Changing a minibinder for a DUF559 domain-containing protein, one residue at a time

The target is a bacterial DUF559 domain-containing protein, and the binder is a designed minibinder of 65 residues.

Target sequence: METIKRARTLRHNATDAENKLWYFIRNRQLGGYKFRRQHPVGPYTTDFCCEEMCMIVEIDGSQHGARVKKDATRTRYLENHGYRVIRFGADTAVRETEVVLETILTELRK

Starting design: SLEEKKENALRVIRRYRALAERSGSEEDLAYLDAKEEQVENGGEEALFTLEDVREYARIVFRLLQ

Folding the sequences together gives this model.
Amino acid sequence: METIKRARTLRHNATDAENKLWYFIRNRQLGGYKFRRQHPVGPYTTDFCCEEMCMIVEIDGSQHGARVKKDATRTRYLENHGYRVIRFGADTAVRETEVVLETILTELRK
Amino acid sequence: SLEEKKENALRVIRRYRALAERSGSEEDLAYLDAKEEQVENGGEEALFTLEDVREYARIVFRLLQ
Repeated sequence: METIKRARTLRHNATDAENKLWYFIRNRQLGGYKFRRQHPVGPYTTDFCCEEMCMIVEIDGSQHGARVKKDATRTRYLENHGYRVIRFGADTAVRETEVVLETILTELRK
Repeated sequence: SLEEKKENALRVIRRYRALAERSGSEEDLAYLDAKEEQVENGGEEALFTLEDVREYARIVFRLLQ
């Protein structure tokens, strides 16, 4: 019974990760910067976007799959339109939320 | 403006204070009291620090336990 307990609960889906991260960045809570959730840029819907600083934050997860080729095309498009794209894995965004937030804030201030 | 940024920082502190009051954590409340004073007296870079990110996350995590 107890041997099955935690290994299977450590994997988090992208929606859970998005919800947790959004809780901390919404309403200008992260450094006073305005982020928009599920923000369209061209043909792509981005997870979080700070227009003022031209920064996109994305969570790689099961909904996107490990689609490295599509991620590169998506990233090139966004970068060609002036955005910097920063990505985190879904498990990292949930398990190391404060580290992810610190990373985002540091990059916003560069 | 600096005044607008201070107002935003104070608004954020009030949100986390409400959470800290629900948990009853004297440590969290003391941090927020000190941070409010720092925001009122400090410059722009002191308004939201990496330490604040860690402490605000901890306040939330106490309520989730």

Nothing here has been measured in a laboratory: the structures are computed models, and each effect is called from how a structure prediction model scores the interface.

The first step is R15K, on the binder's first helix. In the starting design, Arg15 packs on the target's Gln29 and sits close to the target's Arg26, which carries the same positive charge. The change is predicted to stabilize the complex, so Lys15 is carried forward. The lysine still packs on Gln29, now also hydrogen-bonds to it, and reaches the target's Tyr23. Arg26 remains close by, so the like charges have not been separated. A slimmer side chain may simply fit more easily here.

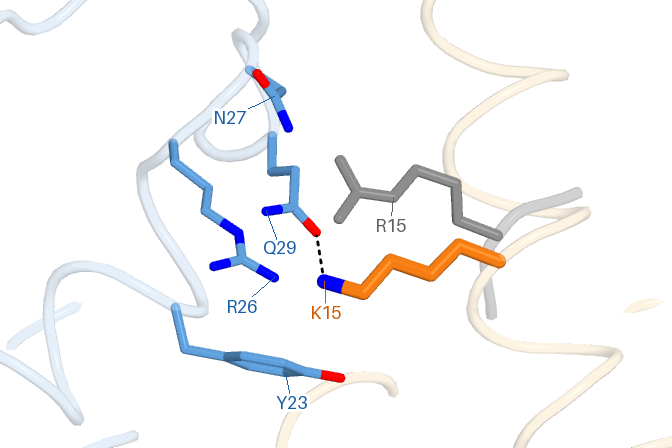
R15K in close-up, with the old side chain in gray, the new one in orange and the target's Tyr23, Arg26, Asn27 and Gln29 in blue. Only one of the repeated predictions is pictured each time, with dashes for its possible hydrogen bonds; the text goes by what most predictions agree on, which may be fewer bonds.

Next comes V60L, on the binder's third helix. Val60 packs on two aromatic residues of the target, Tyr23 and Phe24. By the model, the variant is much less likely to bind, and valine stays. The prediction no longer settles on a firm placement, so there are no new contacts to read. Leucine is as greasy as valine but larger, which suggests that space is tight at this position.

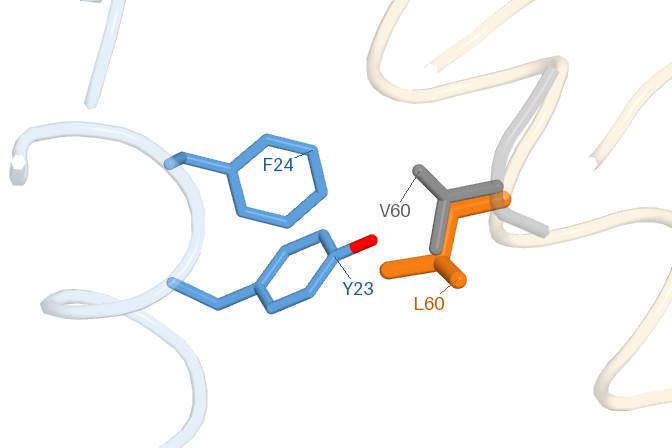
V60L in close-up, with the target's Tyr23 and Phe24.

The third step is F61I, one residue further along the same helix. Phe61 packs on the target's Lys20 and Phe24. The change is predicted to leave binding about where it was, and the best design so far keeps its phenylalanine. Ile61 has no steady contact with the target, but other binder residues pick up new ones: Val53 packs on Leu30, Ala57 packs on Glu98, and Arg58 forms a salt bridge with Glu98. These gains may offset the lost ring.

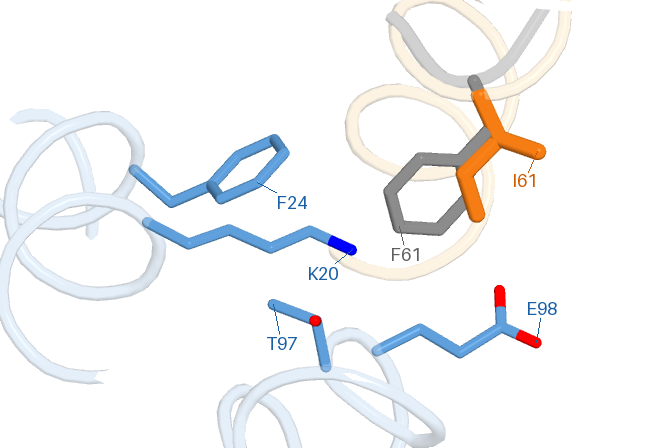
F61I in close-up, with the target's Lys20, Phe24, Thr97 and Glu98.

F48Q moves to the loop before the third helix. Phe48 packs on the target's Gln29, Gly31 and Gly32, while its backbone hydrogen-bonds to Arg109. This change is predicted to destabilize the complex severely, so Phe48 remains. The model offers no trustworthy position for the glutamine. A likely reason is that a polar, flexible side chain is a poor substitute for a flat, greasy ring against the glycines.

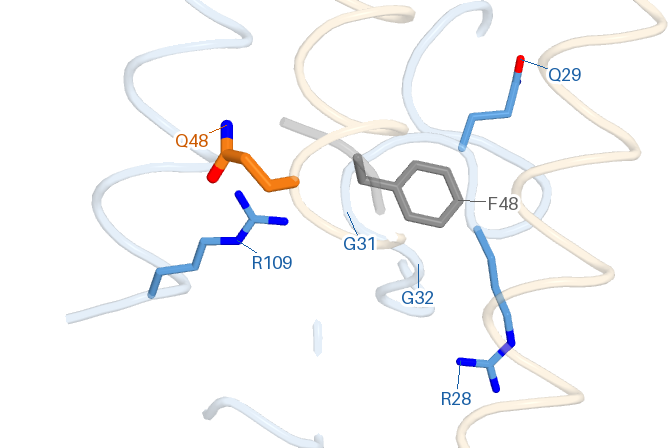
F48Q in close-up, laid onto the earlier design's pose, with the target's Arg28, Gln29, Gly31, Gly32 and Arg109.

The fifth step, V60M, returns to the valine that packs on the target's Tyr23 and Phe24. Binding is predicted to diminish sharply, and Val60 is kept. Again the model cannot place the complex with confidence. Methionine is flexible where leucine is branched, but both are bigger than valine, so limited room remains a reasonable inference.

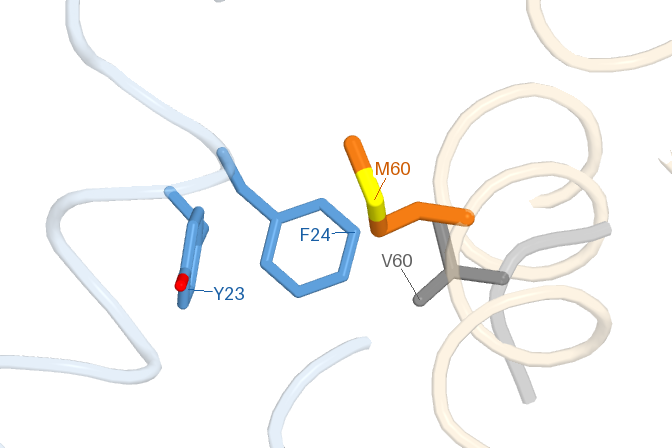
V60M in close-up, with the target's Tyr23 and Phe24.

F48Y puts a different side chain in the loop position, where Phe48 packs on the target's Gln29, Gly31 and Gly32 and its backbone bonds to Arg109. The variant is more likely to bind, by the model, and Tyr48 joins Lys15 in the best design so far. The tyrosine still packs on Gly31 and Gly32, and the backbone hydrogen bond to Arg109 persists, though the packing on Gln29 is gone. Keeping an aromatic ring probably preserves the fit, but the contacts do not show why tyrosine should do better than phenylalanine.

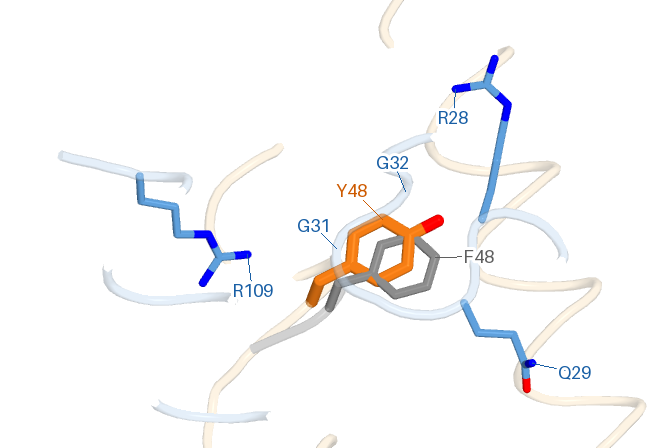
F48Y in close-up, with the target's Arg28, Gln29, Gly31, Gly32 and Arg109.

In the next step, L19D, the residue lies towards the end of the binder's first helix. Leu19 only grazes the target's Tyr23. The change is predicted to destabilize the complex by a wide margin, and leucine stays. No reliable arrangement emerges for the variant. So slight a contact hardly accounts for so large an effect; perhaps a negative charge is poorly tolerated where a greasy side chain sat, possibly within the binder itself.

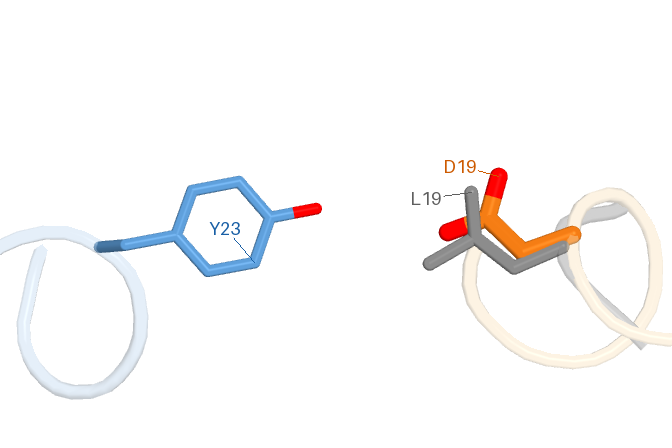
L19D in close-up, laid onto the earlier design's pose, with the target's Tyr23.

A57T is on the third helix, where Ala57 packs on the target's Phe24. This change is predicted to boost binding, and Thr57 is carried forward. Threonine also packs on Phe24, and the binder's Arg54 now packs on Glu98 of the target. On the first helix, Lys15 is no longer listed close to the target's Arg26, and Tyr16 loses a hydrogen bond to Gln29. Threonine is a little larger than alanine, so it may fill the space beside Phe24 better.

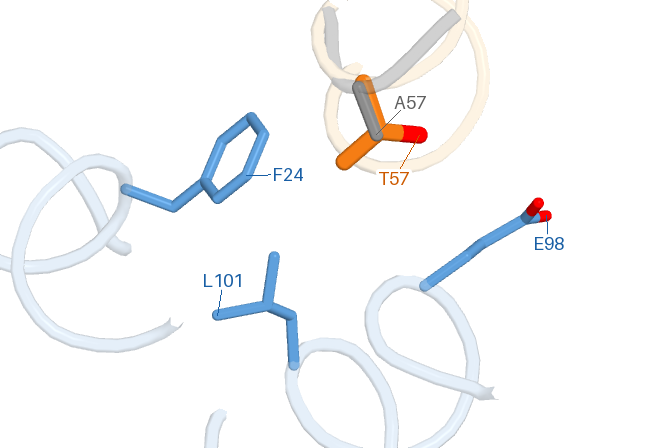
A57T in close-up, with the target's Phe24, Glu98 and Leu101.

R54E reverses a charge on the third helix. Arg54 packs on the target's Glu98 and Glu102 and forms a salt bridge with Glu102. With glutamate, the design is far less likely to bind, by the model, so arginine is retained. The variant has no dependable predicted pose. Like charges repel, and a negative side chain facing two target glutamates is the probable cause.

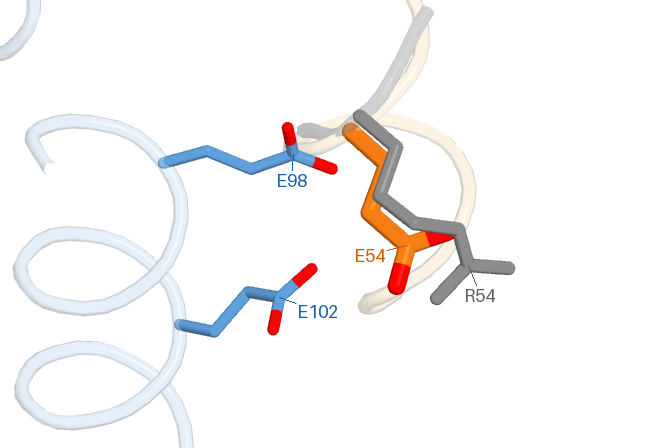
R54E in close-up, with the target's Glu98 and Glu102.

The tenth step is L50W, near the start of the third helix. Leu50 packs on the target's Glu102 and Leu105. The change is predicted to diminish binding greatly, and the best design so far holds on to Leu50. No confident contacts can be described for Trp50. Tryptophan is greasy too, so its much greater bulk is the likelier problem.

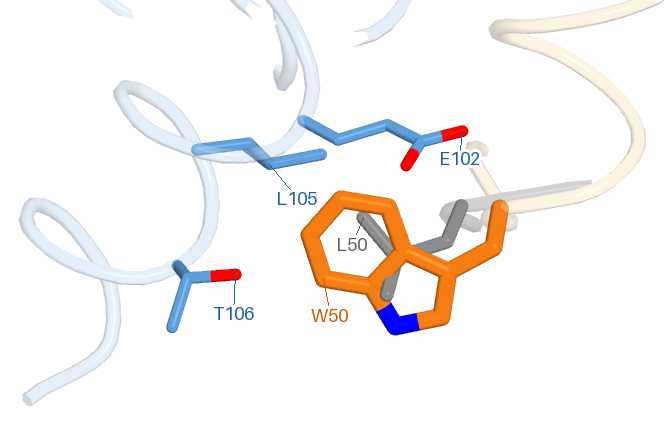
L50W in close-up, with the target's Glu102, Leu105 and Thr106.

K15Q revisits the first helix. Lys15 packs on the target's Tyr23 and Gln29 and hydrogen-bonds to Gln29. Here the predicted stability of the complex hardly shifts, and lysine stays in place. Gln15 makes only a faint contact with Gln29. Neither the positive charge nor the lysine's fuller set of contacts therefore seems essential, which fits the idea that a slim side chain is enough here.

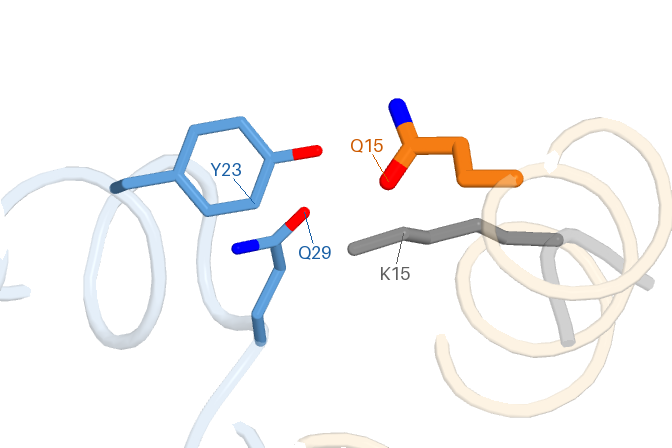
K15Q in close-up, with the target's Tyr23 and Gln29.

T57Y tries a much larger side chain where Thr57 packs on the target's Phe24. The outcome is predicted to be about even, so threonine remains. Tyr57 reaches more of the target, packing on Phe24, Thr97 and Glu98 and hydrogen-bonding to Lys20. Elsewhere, the binder's Asn8 packs on Arg28, Lys15 again lies near Arg26, and Tyr16 regains its hydrogen bond to Gln29, while Phe61 loses its packing on Lys20. The position appears to accept bulk, but the added contacts bring no predicted advantage.

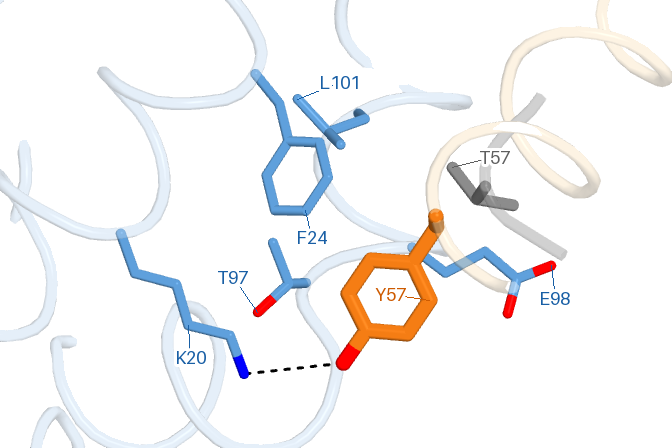
T57Y in close-up, with the target's Lys20, Phe24, Thr97, Glu98 and Leu101.

Y16N replaces an aromatic residue on the first helix. In the best design so far, Tyr16 makes only light contact with the target's Phe24 and Gln29. The change is predicted to destabilize the complex, and tyrosine stays. Asn16 has no lasting contact with the target. Lys15 also stops packing on Gln29, and Arg54 loses its salt bridge with Glu102. Asparagine is smaller and more polar, so it probably cannot replace what the ring contributes.

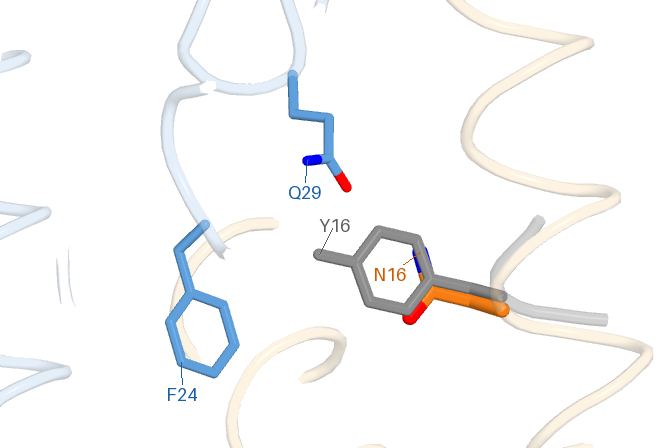
Y16N in close-up, with the target's Phe24 and Gln29.

R54K keeps the positive charge where Arg54 packs on the target's Glu98 and Glu102 and pairs with Glu102. Predicted binding is essentially unchanged, and arginine is kept. Lys54 packs on Glu98, but the salt bridge with Glu102 is no longer seen. A positive charge near these acidic residues may matter more than that particular pairing.

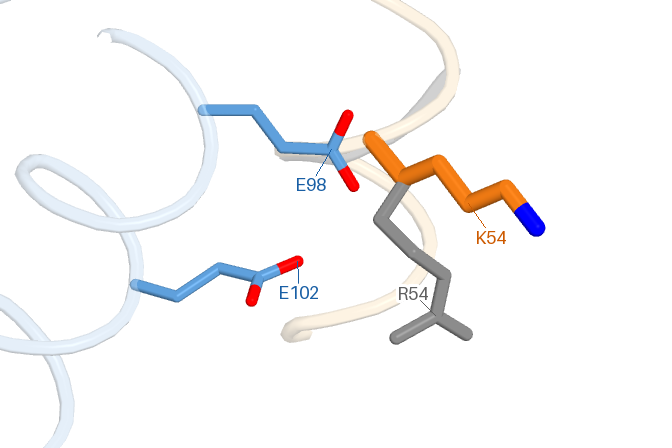
R54K in close-up, with the target's Glu98 and Glu102.

V53N brings a polar side chain to the third helix, where Val53 packs on the target's Leu101 and Glu102. By the model, binding becomes much less likely, so Val53 stays. Asn53 brushes Leu30, Glu98, Leu101, Glu102 and Leu105 without packing firmly on any of them. The binder's Tyr48 shifts, gaining Leu30 and Leu105 but losing Gly32, and Arg54 loses its salt bridge with Glu102. Asparagine's polarity is probably a poor match for the greasy leucines.

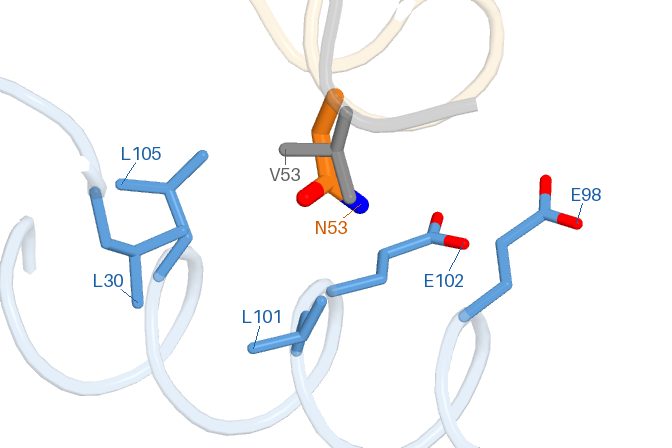
V53N in close-up, with the target's Leu30, Glu98, Leu101, Glu102 and Leu105.

Y56W swaps one aromatic residue for another on the third helix. Tyr56 has no steady contact with the target. Even so, the complex is predicted to be strongly destabilized, and tyrosine remains. The model finds no confident pose for the variant, and the target contacts do not explain the result. The larger tryptophan may disturb the binder's own packing, but that is only a guess.

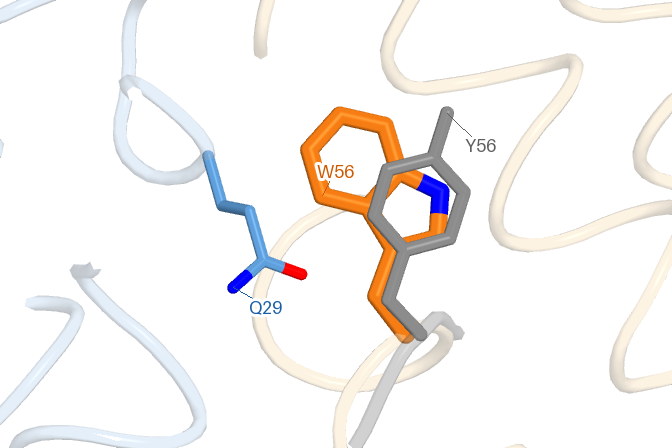
Y56W in close-up, with the target's Gln29.

N8L lies near the beginning of the first helix. The side chain of Asn8 hydrogen-bonds to the backbone of the target's Arg28. The change is predicted to diminish binding, and asparagine is kept. Leu8 packs on Arg28 but cannot make that hydrogen bond with its side chain. The binder's Arg11 also loses its bond to the backbone of Asn27, although Tyr16 regains one to Gln29 and Lys15 again sits near Arg26. The loss of polar bonds to the target's backbone is a plausible reason.

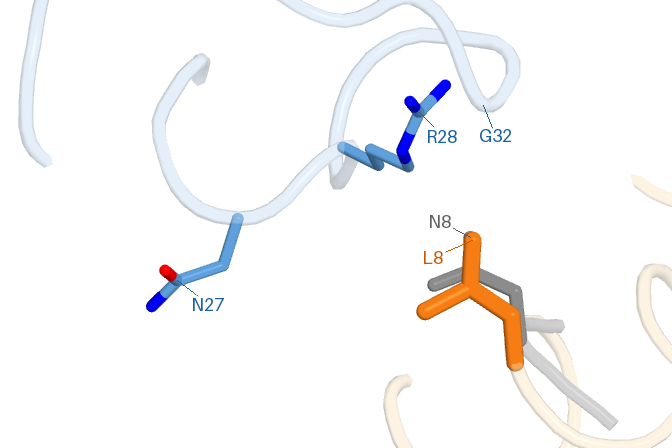
N8L in close-up, with the target's Asn27, Arg28 and Gly32.

V60M now appears again, this time alongside Tyr48 and Thr57. Val60 still packs on the target's Tyr23 and Phe24. The variant is once more predicted to destabilize the complex badly, and valine stays. This time the model does place Met60, and it packs on the same two aromatic residues. The contacts therefore do not explain the drop; a less comfortable fit for the longer side chain is possible.

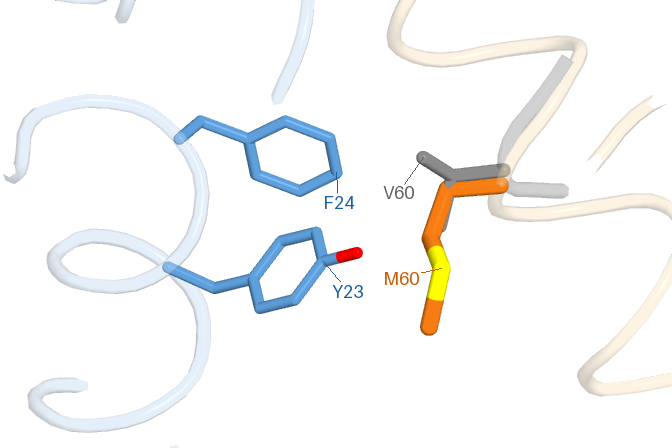
V60M in close-up, in the later design, with the target's Tyr23 and Phe24.

The overall best design is the starting sequence with R15K + F48Y + A57T, and it is predicted to be far more likely to bind than the starting design.

Final design: SLEEKKENALRVIRKYRALAERSGSEEDLAYLDAKEEQVENGGEEALYTLEDVREYTRIVFRLLQ

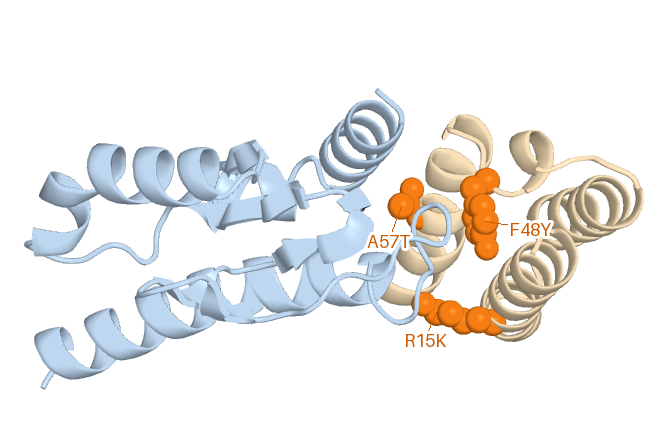
The whole final complex, with the target in pale blue, the binder in pale orange and the side chains that differ from the start as orange spheres.

What this target wants from a binder, as far as the predictions go, is a compact, greasy third helix flanked by well-placed polar groups. At binder position 60, against the target's Tyr23 and Phe24, they favor valine over the larger leucine and methionine. Position 53 favors a greasy side chain over a polar one, and position 50 favors leucine over bulky tryptophan. Position 57 gains from threonine in place of alanine, with no further gain from tyrosine.

At position 54, near the target's Glu98 and Glu102, a positive charge is favored and a negative one should be avoided. In the loop, position 48 calls for an aromatic ring against Gly31 and Gly32, with tyrosine preferred to phenylalanine and glutamine a poor choice. On the first helix, Asn8 and Tyr16 are worth keeping, while position 15 does better with lysine than arginine and tolerates glutamine. Position 61 is forgiving, at least towards isoleucine.

Finally, residues with little or no target contact still deserve care: the predictions speak strongly against aspartate at 19 and tryptophan at 56. Whether any of these designs truly binds remains unknown.